Researcher: How does a small helical binder cover a patch where greasy side chains lie among charges of both signs? That is the problem posed by this site on an aldolase from Alphaproteobacteria.

The target sequence is: MSALDDREKALEDKFKHDQELEFRVHARRNRLLGLWAAQELRLPPAEHEAYAKSLVMAEIELHGSDAVVKKLLADFTDRGIEMSDHRVRRHLSECQELARRQVMAEVKG

The starting minibinder, of 80 residues, is: GPSPEEIRRLRRRAERAVDKSLNKTIARADDPSLGEEEDAQNDYDLERAFYIYYILHKAFERGRDDPERQRYLEELERMV

Here is the predicted structure of the unmutated complex.
């Protein structure tokens, strides 16, 4: 095994770890956003985590963060609750920053 | 590469692992008896389950023609 082969493997492992970490931040963000939305939708407290899970799964299945925003807006409309695209996106941004801090704190120890 | 049967077995194994982990972690998320370390571990386990689901979806979303499919199958095998 050459030194070049060892370095290439190390770079591939770092890339996979970074990808996993990036995904973890996005999943945490969507869970936090879903918990906020569950409160605004006035769902029973026992349903909040399941709702947040559904939001994470929706992004995975529908390929993108716009899918998350669209699902939230549809859910608010279905329950007759006034909610703007702007307000949802602002909260998404806030959840992104919080998720990054939480995950990075957990990785560092 | 892996046979179609091996791929189907991997898919089923991964689906079972995700279902088991998601059910466990969701049930524990509101448990007030959990300490800070247990809550952090539960959050990690939940997010890992989501990541396995993500890789599973990517591996089977585009079918056999996706040049990235093999990479996702290898990652899936590593995770489950």
């Amino acid at each position: 095994m050459s030194a070049l082969d060892d370095r290439e493997k190390a770079l591939e492992d770092k890339f996979k770890h970074d990808q996993e970490l990036e995904f973890r931040v996005h999943a945490r963000r969507n869970r936090l956003l879903g918990l906020w939305a569950a409160q605004e939708l006035r769902l029973p407290p026992a349903e909040h985590e399941a709702y947040a899970k559904s939001l994470v799964m929706a992004e995975i299945e529908l390929h993108g963060s716009d899918a998350v925003v669209k699902k939230l807006l549809a859910d608010f409309t279905d329950r007759g609750i006034e909610m703007s695209d702007h307000r949802v996106r602002r909260h998404l941004s806030e959840c992104q920053e919080l998720a990054r801090r939480q995950v990075m704190a957990e990785v560092k120890g | 590469g892996p046979s179609p049967e091996e791929i189907r077995r991997l898919r089923r194994r991964a689906e079972r692992a995700v279902d088991k982990s998601l059910n466990k972690t969701i049930a524990r998320a509101d448990d007030p008896s959990l300490g800070e370390e247990e809550d952090a571990q539960n959050d990690y386990d939940l997010e890992r389950a989501f990541y396995i689901y993500y890789i599973l979806h990517k591996a089977f979303e585009r079918g056999r023609d996706d040049p990235e499919r093999q990479r996702y199958l290898e990652e899936l095998e590593r995770m489950v």

Modeller: It has to bury the nonpolar surface while giving nearby charges a partner or access to water. Binder helix 2 makes most of the starting contacts, with helices 1 and 3 alongside. Every effect I describe rests on an interface score from a structure prediction model, so structures and outcomes alike are computed, not measured.

Researcher: What do the binder swaps Y51L, in helix 2, and E75D, in helix 3, do?

Modeller: Predicted affinity falls. Y51 lies against target E20 and F23, while E75 sits near the like charge of target E20. The mutant has no reliable placement. Leucine may cover less surface than the ring, and aspartate keeps the negative charge.

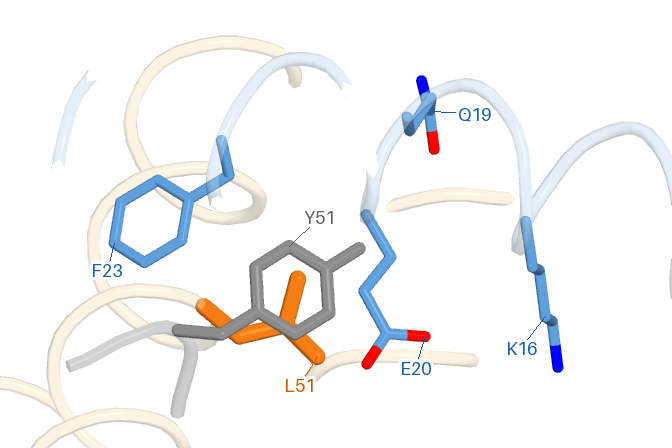
Y51L near target E20 and F23, with the old side chain gray, the new one orange and target residues blue. In every panel, a dashed line is a polar contact in that particular model; the text follows the consensus of the predictions, so the two can differ.

Researcher: And E47Y with E61N, both in binder helix 2?

Modeller: That mutant is inferior to the start by the score. E47 forms salt bridges with target R24 and R28, and binder E61 hydrogen-bonds to target H63. The new contacts are uncertain, but tyrosine cannot supply the charge that pairs with those arginines, a plausible cost.

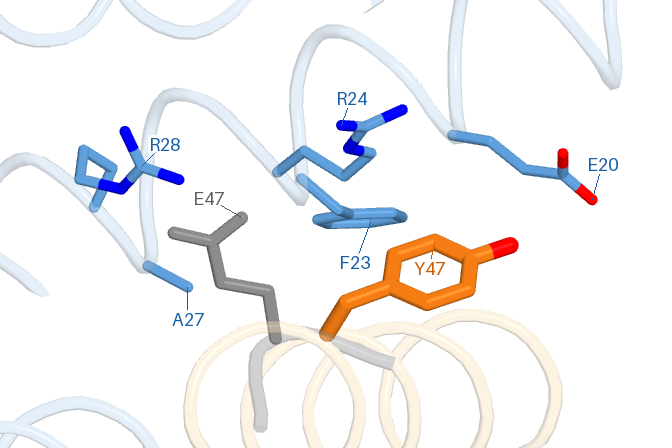
E47Y with target R24, A27 and R28.

Researcher: How about Y51F with Y54A, a helical turn apart?

Modeller: Computed binding goes down. Both tyrosines touch target F23, and Y54 also reaches target I60. No dependable pose emerges. Phenylalanine keeps a ring whereas alanine removes one, so I suspect lost coverage at 54, though either swap could matter.

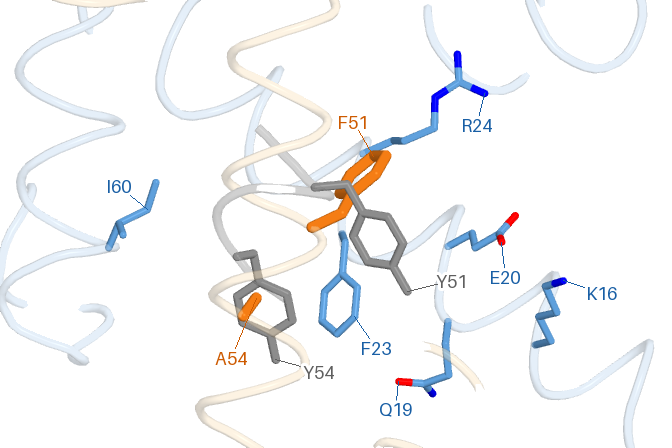
Y51F and Y54A with target E20, F23 and I60.

Researcher: What happens with D30M in helix 1 and F50N in helix 2?

Modeller: Predicted affinity falls. Methionine removes a negative charge near target E49, but F50 nestles among target F23, K53, V56 and M57, where a small polar asparagine probably fits poorly. That is an inference, since the mutant cannot be placed with confidence.

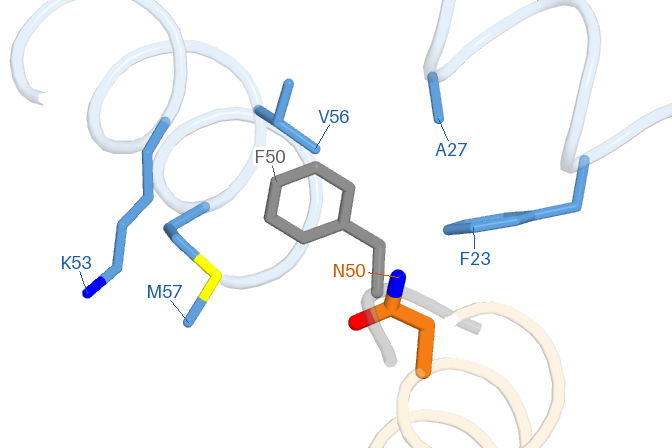
F50N laid onto the earlier design's pose, with target F23, K53, V56 and M57.

Researcher: Take I26L in helix 1, with V80I at the binder's tail.

Modeller: By the score it is inferior, so the start remains the current lead. I26 rests against target E49 and K53, while V80 has no lasting contact. Leucine's different branching might spoil the fit, but the mutant's position is too uncertain to tell.

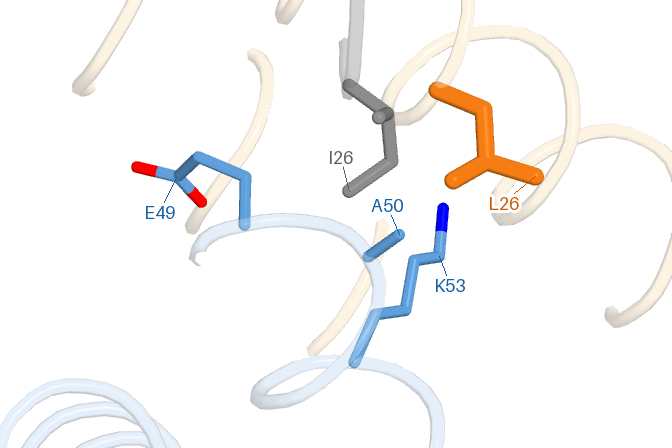
I26L with target E49, A50 and K53.

Researcher: What about D30Q with E47D?

Modeller: Predicted affinity rises, and this mutant becomes the current lead. D30 sits near the like charge of target E49, whereas neutral Q30 touches target A46 and E49 and hydrogen-bonds to the A46 backbone. The shorter D47 gives up packing against target R28 but keeps both arginine salt bridges, and binder F50 gains contact with target A27. Less repulsion and the new hydrogen bond may explain the gain, although neither swap is isolated.

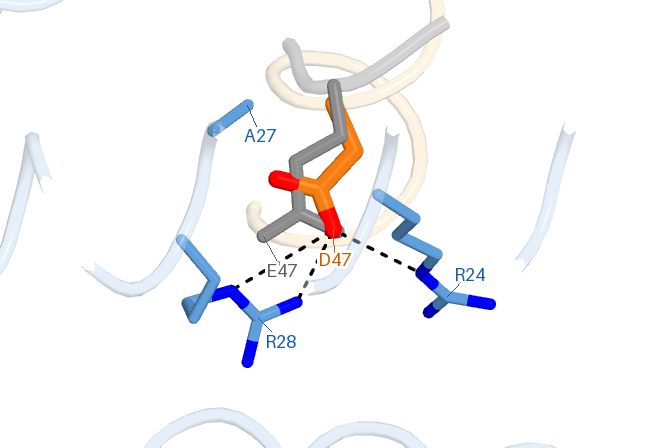
E47D with target R24, A27 and R28.

Researcher: Carrying those forward, what do L46M and Y54S in helix 2 do?

Modeller: Computed binding goes down sharply. In the current lead, L46 leans on target R31, and Y54 covers target F23 and I60. The mutant finds no convincing pose. Methionine roughly preserves leucine's size and character, so the small polar serine seems the likelier problem.

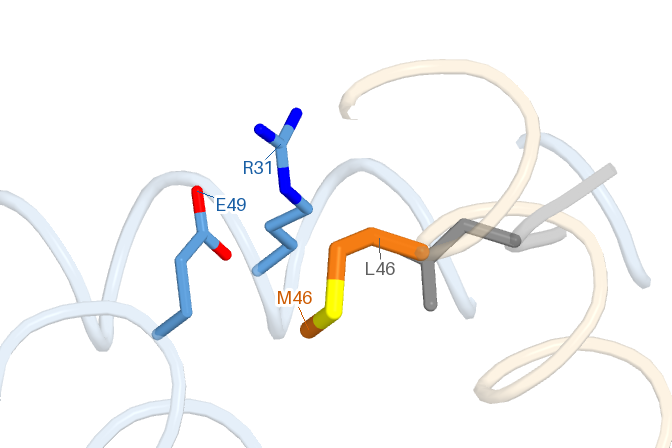
L46M with target R31 and E49.

Researcher: And Y54S paired with D47E?

Modeller: That is far inferior by the score. Its contacts are unresolved, but D47E merely restores the glutamate that bridges target R24 and R28 in the start. This adds to the suspicion that serine cannot replace the ring at 54.

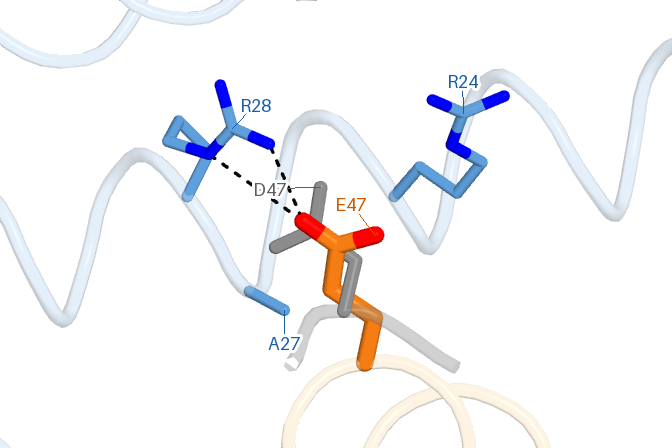
D47E with target R24, A27 and R28.

Researcher: How does Y54L fare, together with A29G in helix 1?

Modeller: Predicted affinity falls steeply. A29 touches target E49, and glycine removes its methyl group and tends to loosen helices. Leucine stays nonpolar but may not span target F23 and I60 as tyrosine does. Without a trustworthy pose, both explanations stay open.

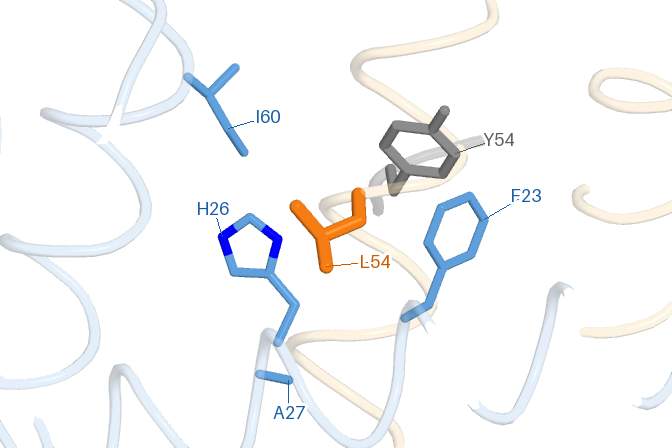
Y54L with target F23, H26, A27 and I60.

Researcher: What of H57N in helix 2 and R62S in the following loop?

Modeller: Computed binding goes down. H57 contacts target I60 and E61, while N57 keeps only I60, and S62 loses the arginine's glancing touch on target H63. Binder helix 1 changes too: V18 and D19 engage target K53, and L22 meets target E49, but I26 leaves K53, A29 leaves E49, and Q30 loses its backbone hydrogen bond. The binder seems to settle differently, with the new contacts failing to repay the old.

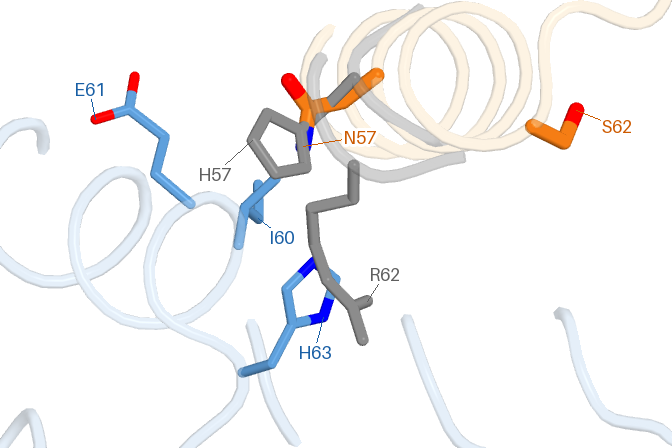
H57N and R62S with target I60, E61 and H63.

Researcher: Suppose Y54F is combined with R78I in helix 3.

Modeller: The mutant is far inferior to the current lead by the score. Phenylalanine keeps the ring that meets target F23 and I60, dropping only the hydroxyl, while isoleucine cannot make R78's salt bridge to target E20. No firm pose is predicted, and Y54 shows no hydrogen bond to the target, so the contacts don't readily explain so large a loss.

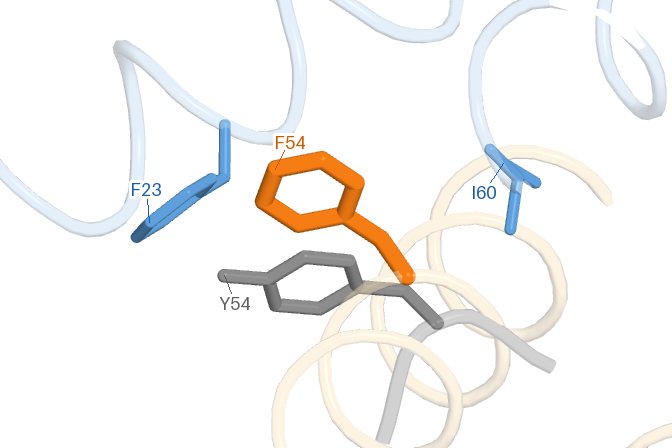
Y54F with target F23 and I60.

Researcher: And the neighbouring swaps F50W and Y51E?

Modeller: Predicted affinity falls a long way. Tryptophan may be too bulky for the space F50 fills between target F23, A27 and V56. Glutamate at 51 would replace a ring with a negative charge beside target E20. Either could explain why the mutant lacks a well-defined placement.

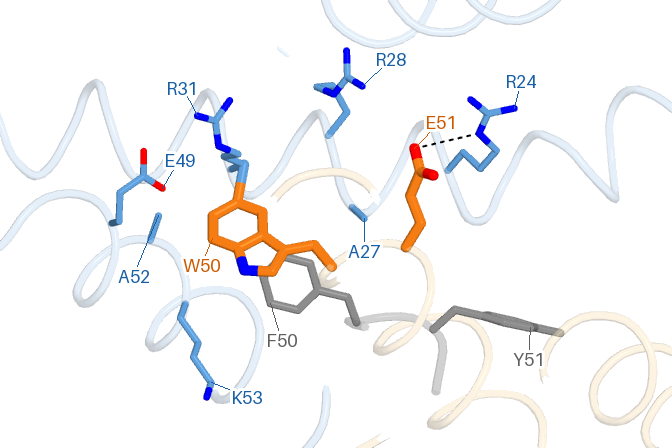
F50W and Y51E with target R24, R28, R31, E49 and K53.

Researcher: What comes of D47P with Y53V, both in helix 2?

Modeller: Computed binding goes down heavily. Proline removes the charge facing target R24 and R28 and may distort the helix. Y53 lies across target M57, I60 and E61 and hydrogen-bonds to that glutamate, which valine's side chain cannot do. The new arrangement is uncertain, and both swaps plausibly hurt.

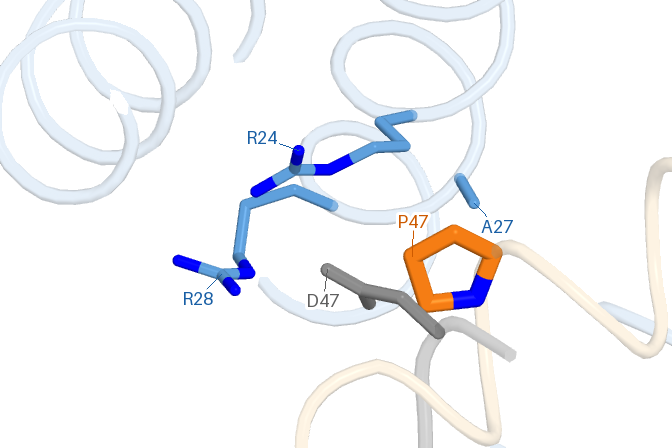
D47P with target R24, A27 and R28.

Researcher: How does F50W do alongside E75D?

Modeller: It is much inferior by the score. The swap at 75 only shortens an acid near target E20, so crowding by tryptophan around target F23 and V56 is a reasonable guess. However, the pose is unreliable, and each swap also appears in another losing pair.

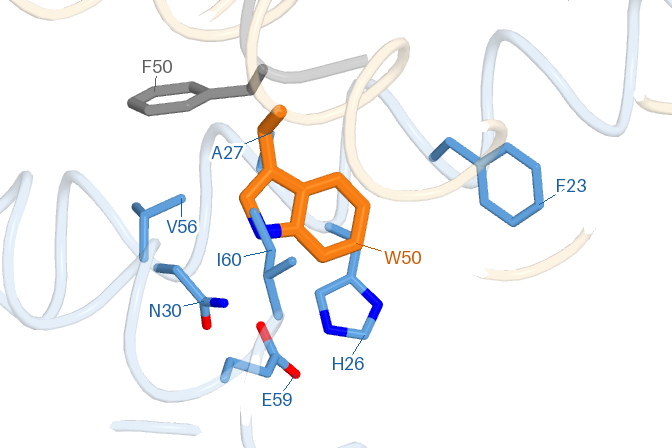
F50W with target F23, A27, V56 and I60.

Researcher: And F50L with R62G?

Modeller: Predicted affinity falls sharply. L50 still touches target F23 and V56 but loses the ring's contacts with target A27, K53 and M57, which suggests an underfilled pocket. G62 gives up a faint contact with target H63 and may also make the loop more flexible.

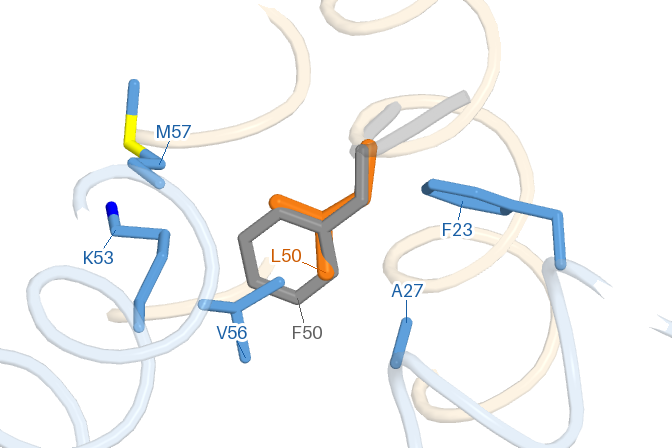
F50L with target F23, A27, K53, V56 and M57.

Researcher: What about I26D with F50A?

Modeller: Computed binding goes down by a wide margin. Alanine would leave most of F50's pocket empty. Aspartate at 26 trades nonpolar contact with target E49 and K53 for a charge that the lysine could attract but the glutamate would repel. No credible pose is available to check either idea.

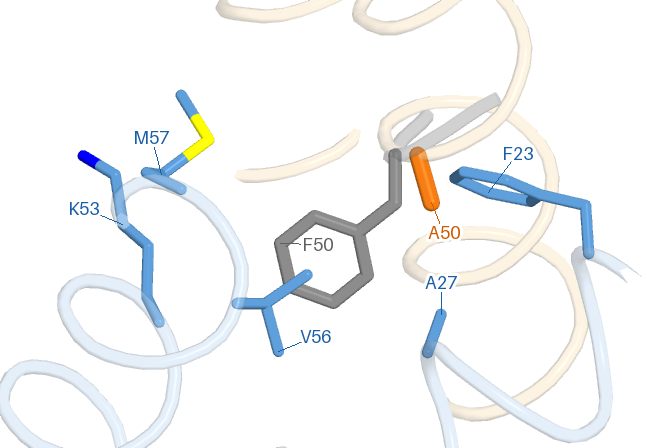
F50A laid onto the earlier design's pose, with target F23, A27, K53, V56 and M57.

Researcher: How do D47W and Y54I compare with the current lead?

Modeller: Together they are far inferior by the score. Tryptophan cannot form D47's salt bridges with target R24 and R28, and isoleucine lacks the flat face Y54 offers target F23 and I60. The mutant's position is unclear, but both charge pairing and shape probably suffer.

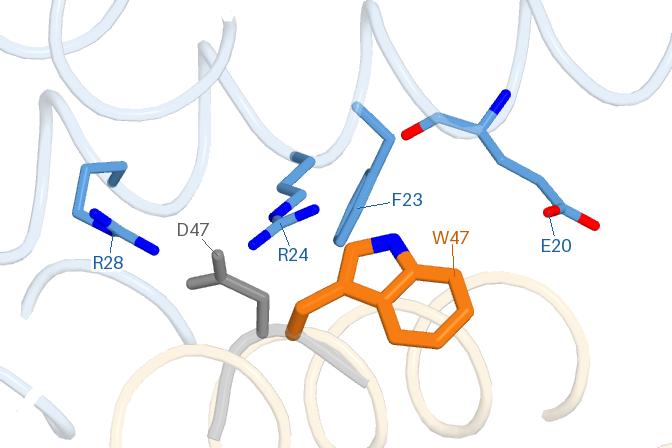
D47W laid onto the earlier design's pose, with target E20, F23, R24 and R28.

Researcher: What do D39R and L46M, both in helix 2, give?

Modeller: Predicted affinity rises greatly, making this the current lead. Position 39 has no persistent target contact before or after, M46 rests on target R31 as leucine does, and binder R78 loses its salt bridge to target E20. The contacts therefore don't explain the gain. Arginine might improve longer-range charge balance, or flexible methionine might fit better along R31. Since L46M is tolerated here, its earlier loss alongside Y54S more likely reflects the serine.

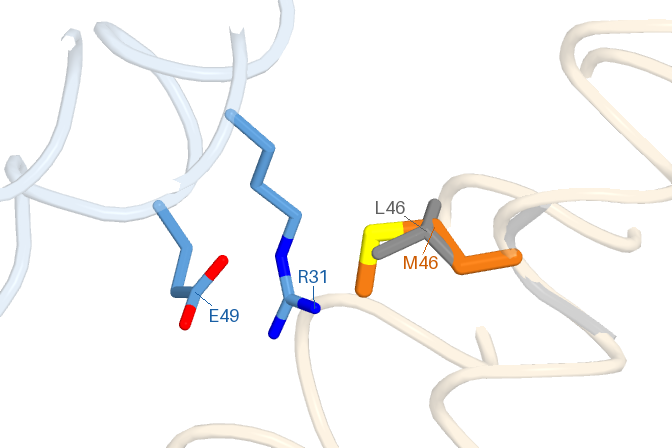
L46M with target R31 and E49.

Researcher: Which design ranks highest overall?

Modeller: That one, which carries D30Q, D39R, L46M and E47D. It is far superior to the start by the score, and its interface is predicted with confidence.

Its sequence is: GPSPEEIRRLRRRAERAVDKSLNKTIARAQDPSLGEEERAQNDYDMDRAFYIYYILHKAFERGRDDPERQRYLEELERMV

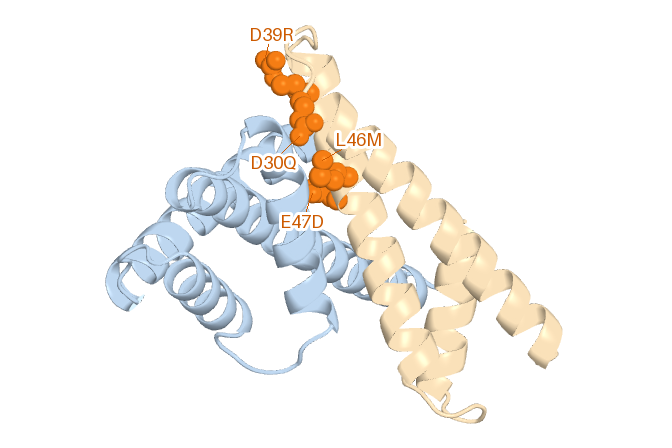
The whole final complex, with the target pale blue, the binder pale orange and side chains that differ from the start as orange spheres.

Researcher: So what does this target want from a binder?

Modeller: The predictions favor an aromatic face on binder helix 2. F50 fills the space among target F23, A27, K53, V56 and M57. Tyrosines at 51 and 54 cover target F23, while Y53 and H57 meet target I60 and E61. Beside that face, they favor acids opposite the target's arginines, with D47 pairing with R24 and R28, and D43 with R31. On helix 1, they favor isoleucine at 26 and a neutral hydrogen-bonding residue at 30, near target A46 and E49. Q30 is supported only together with D47, and M46 only together with R39.

They argue against shrinking or enlarging F50, replacing the interface tyrosines, removing the acid at 47, or putting proline or glycine into the contacting helices. Every mutant carries two swaps, so the firmest lessons are those that recur with different partners: keep phenylalanine at 50, tyrosine at 51 and 54, and a negative charge at 47.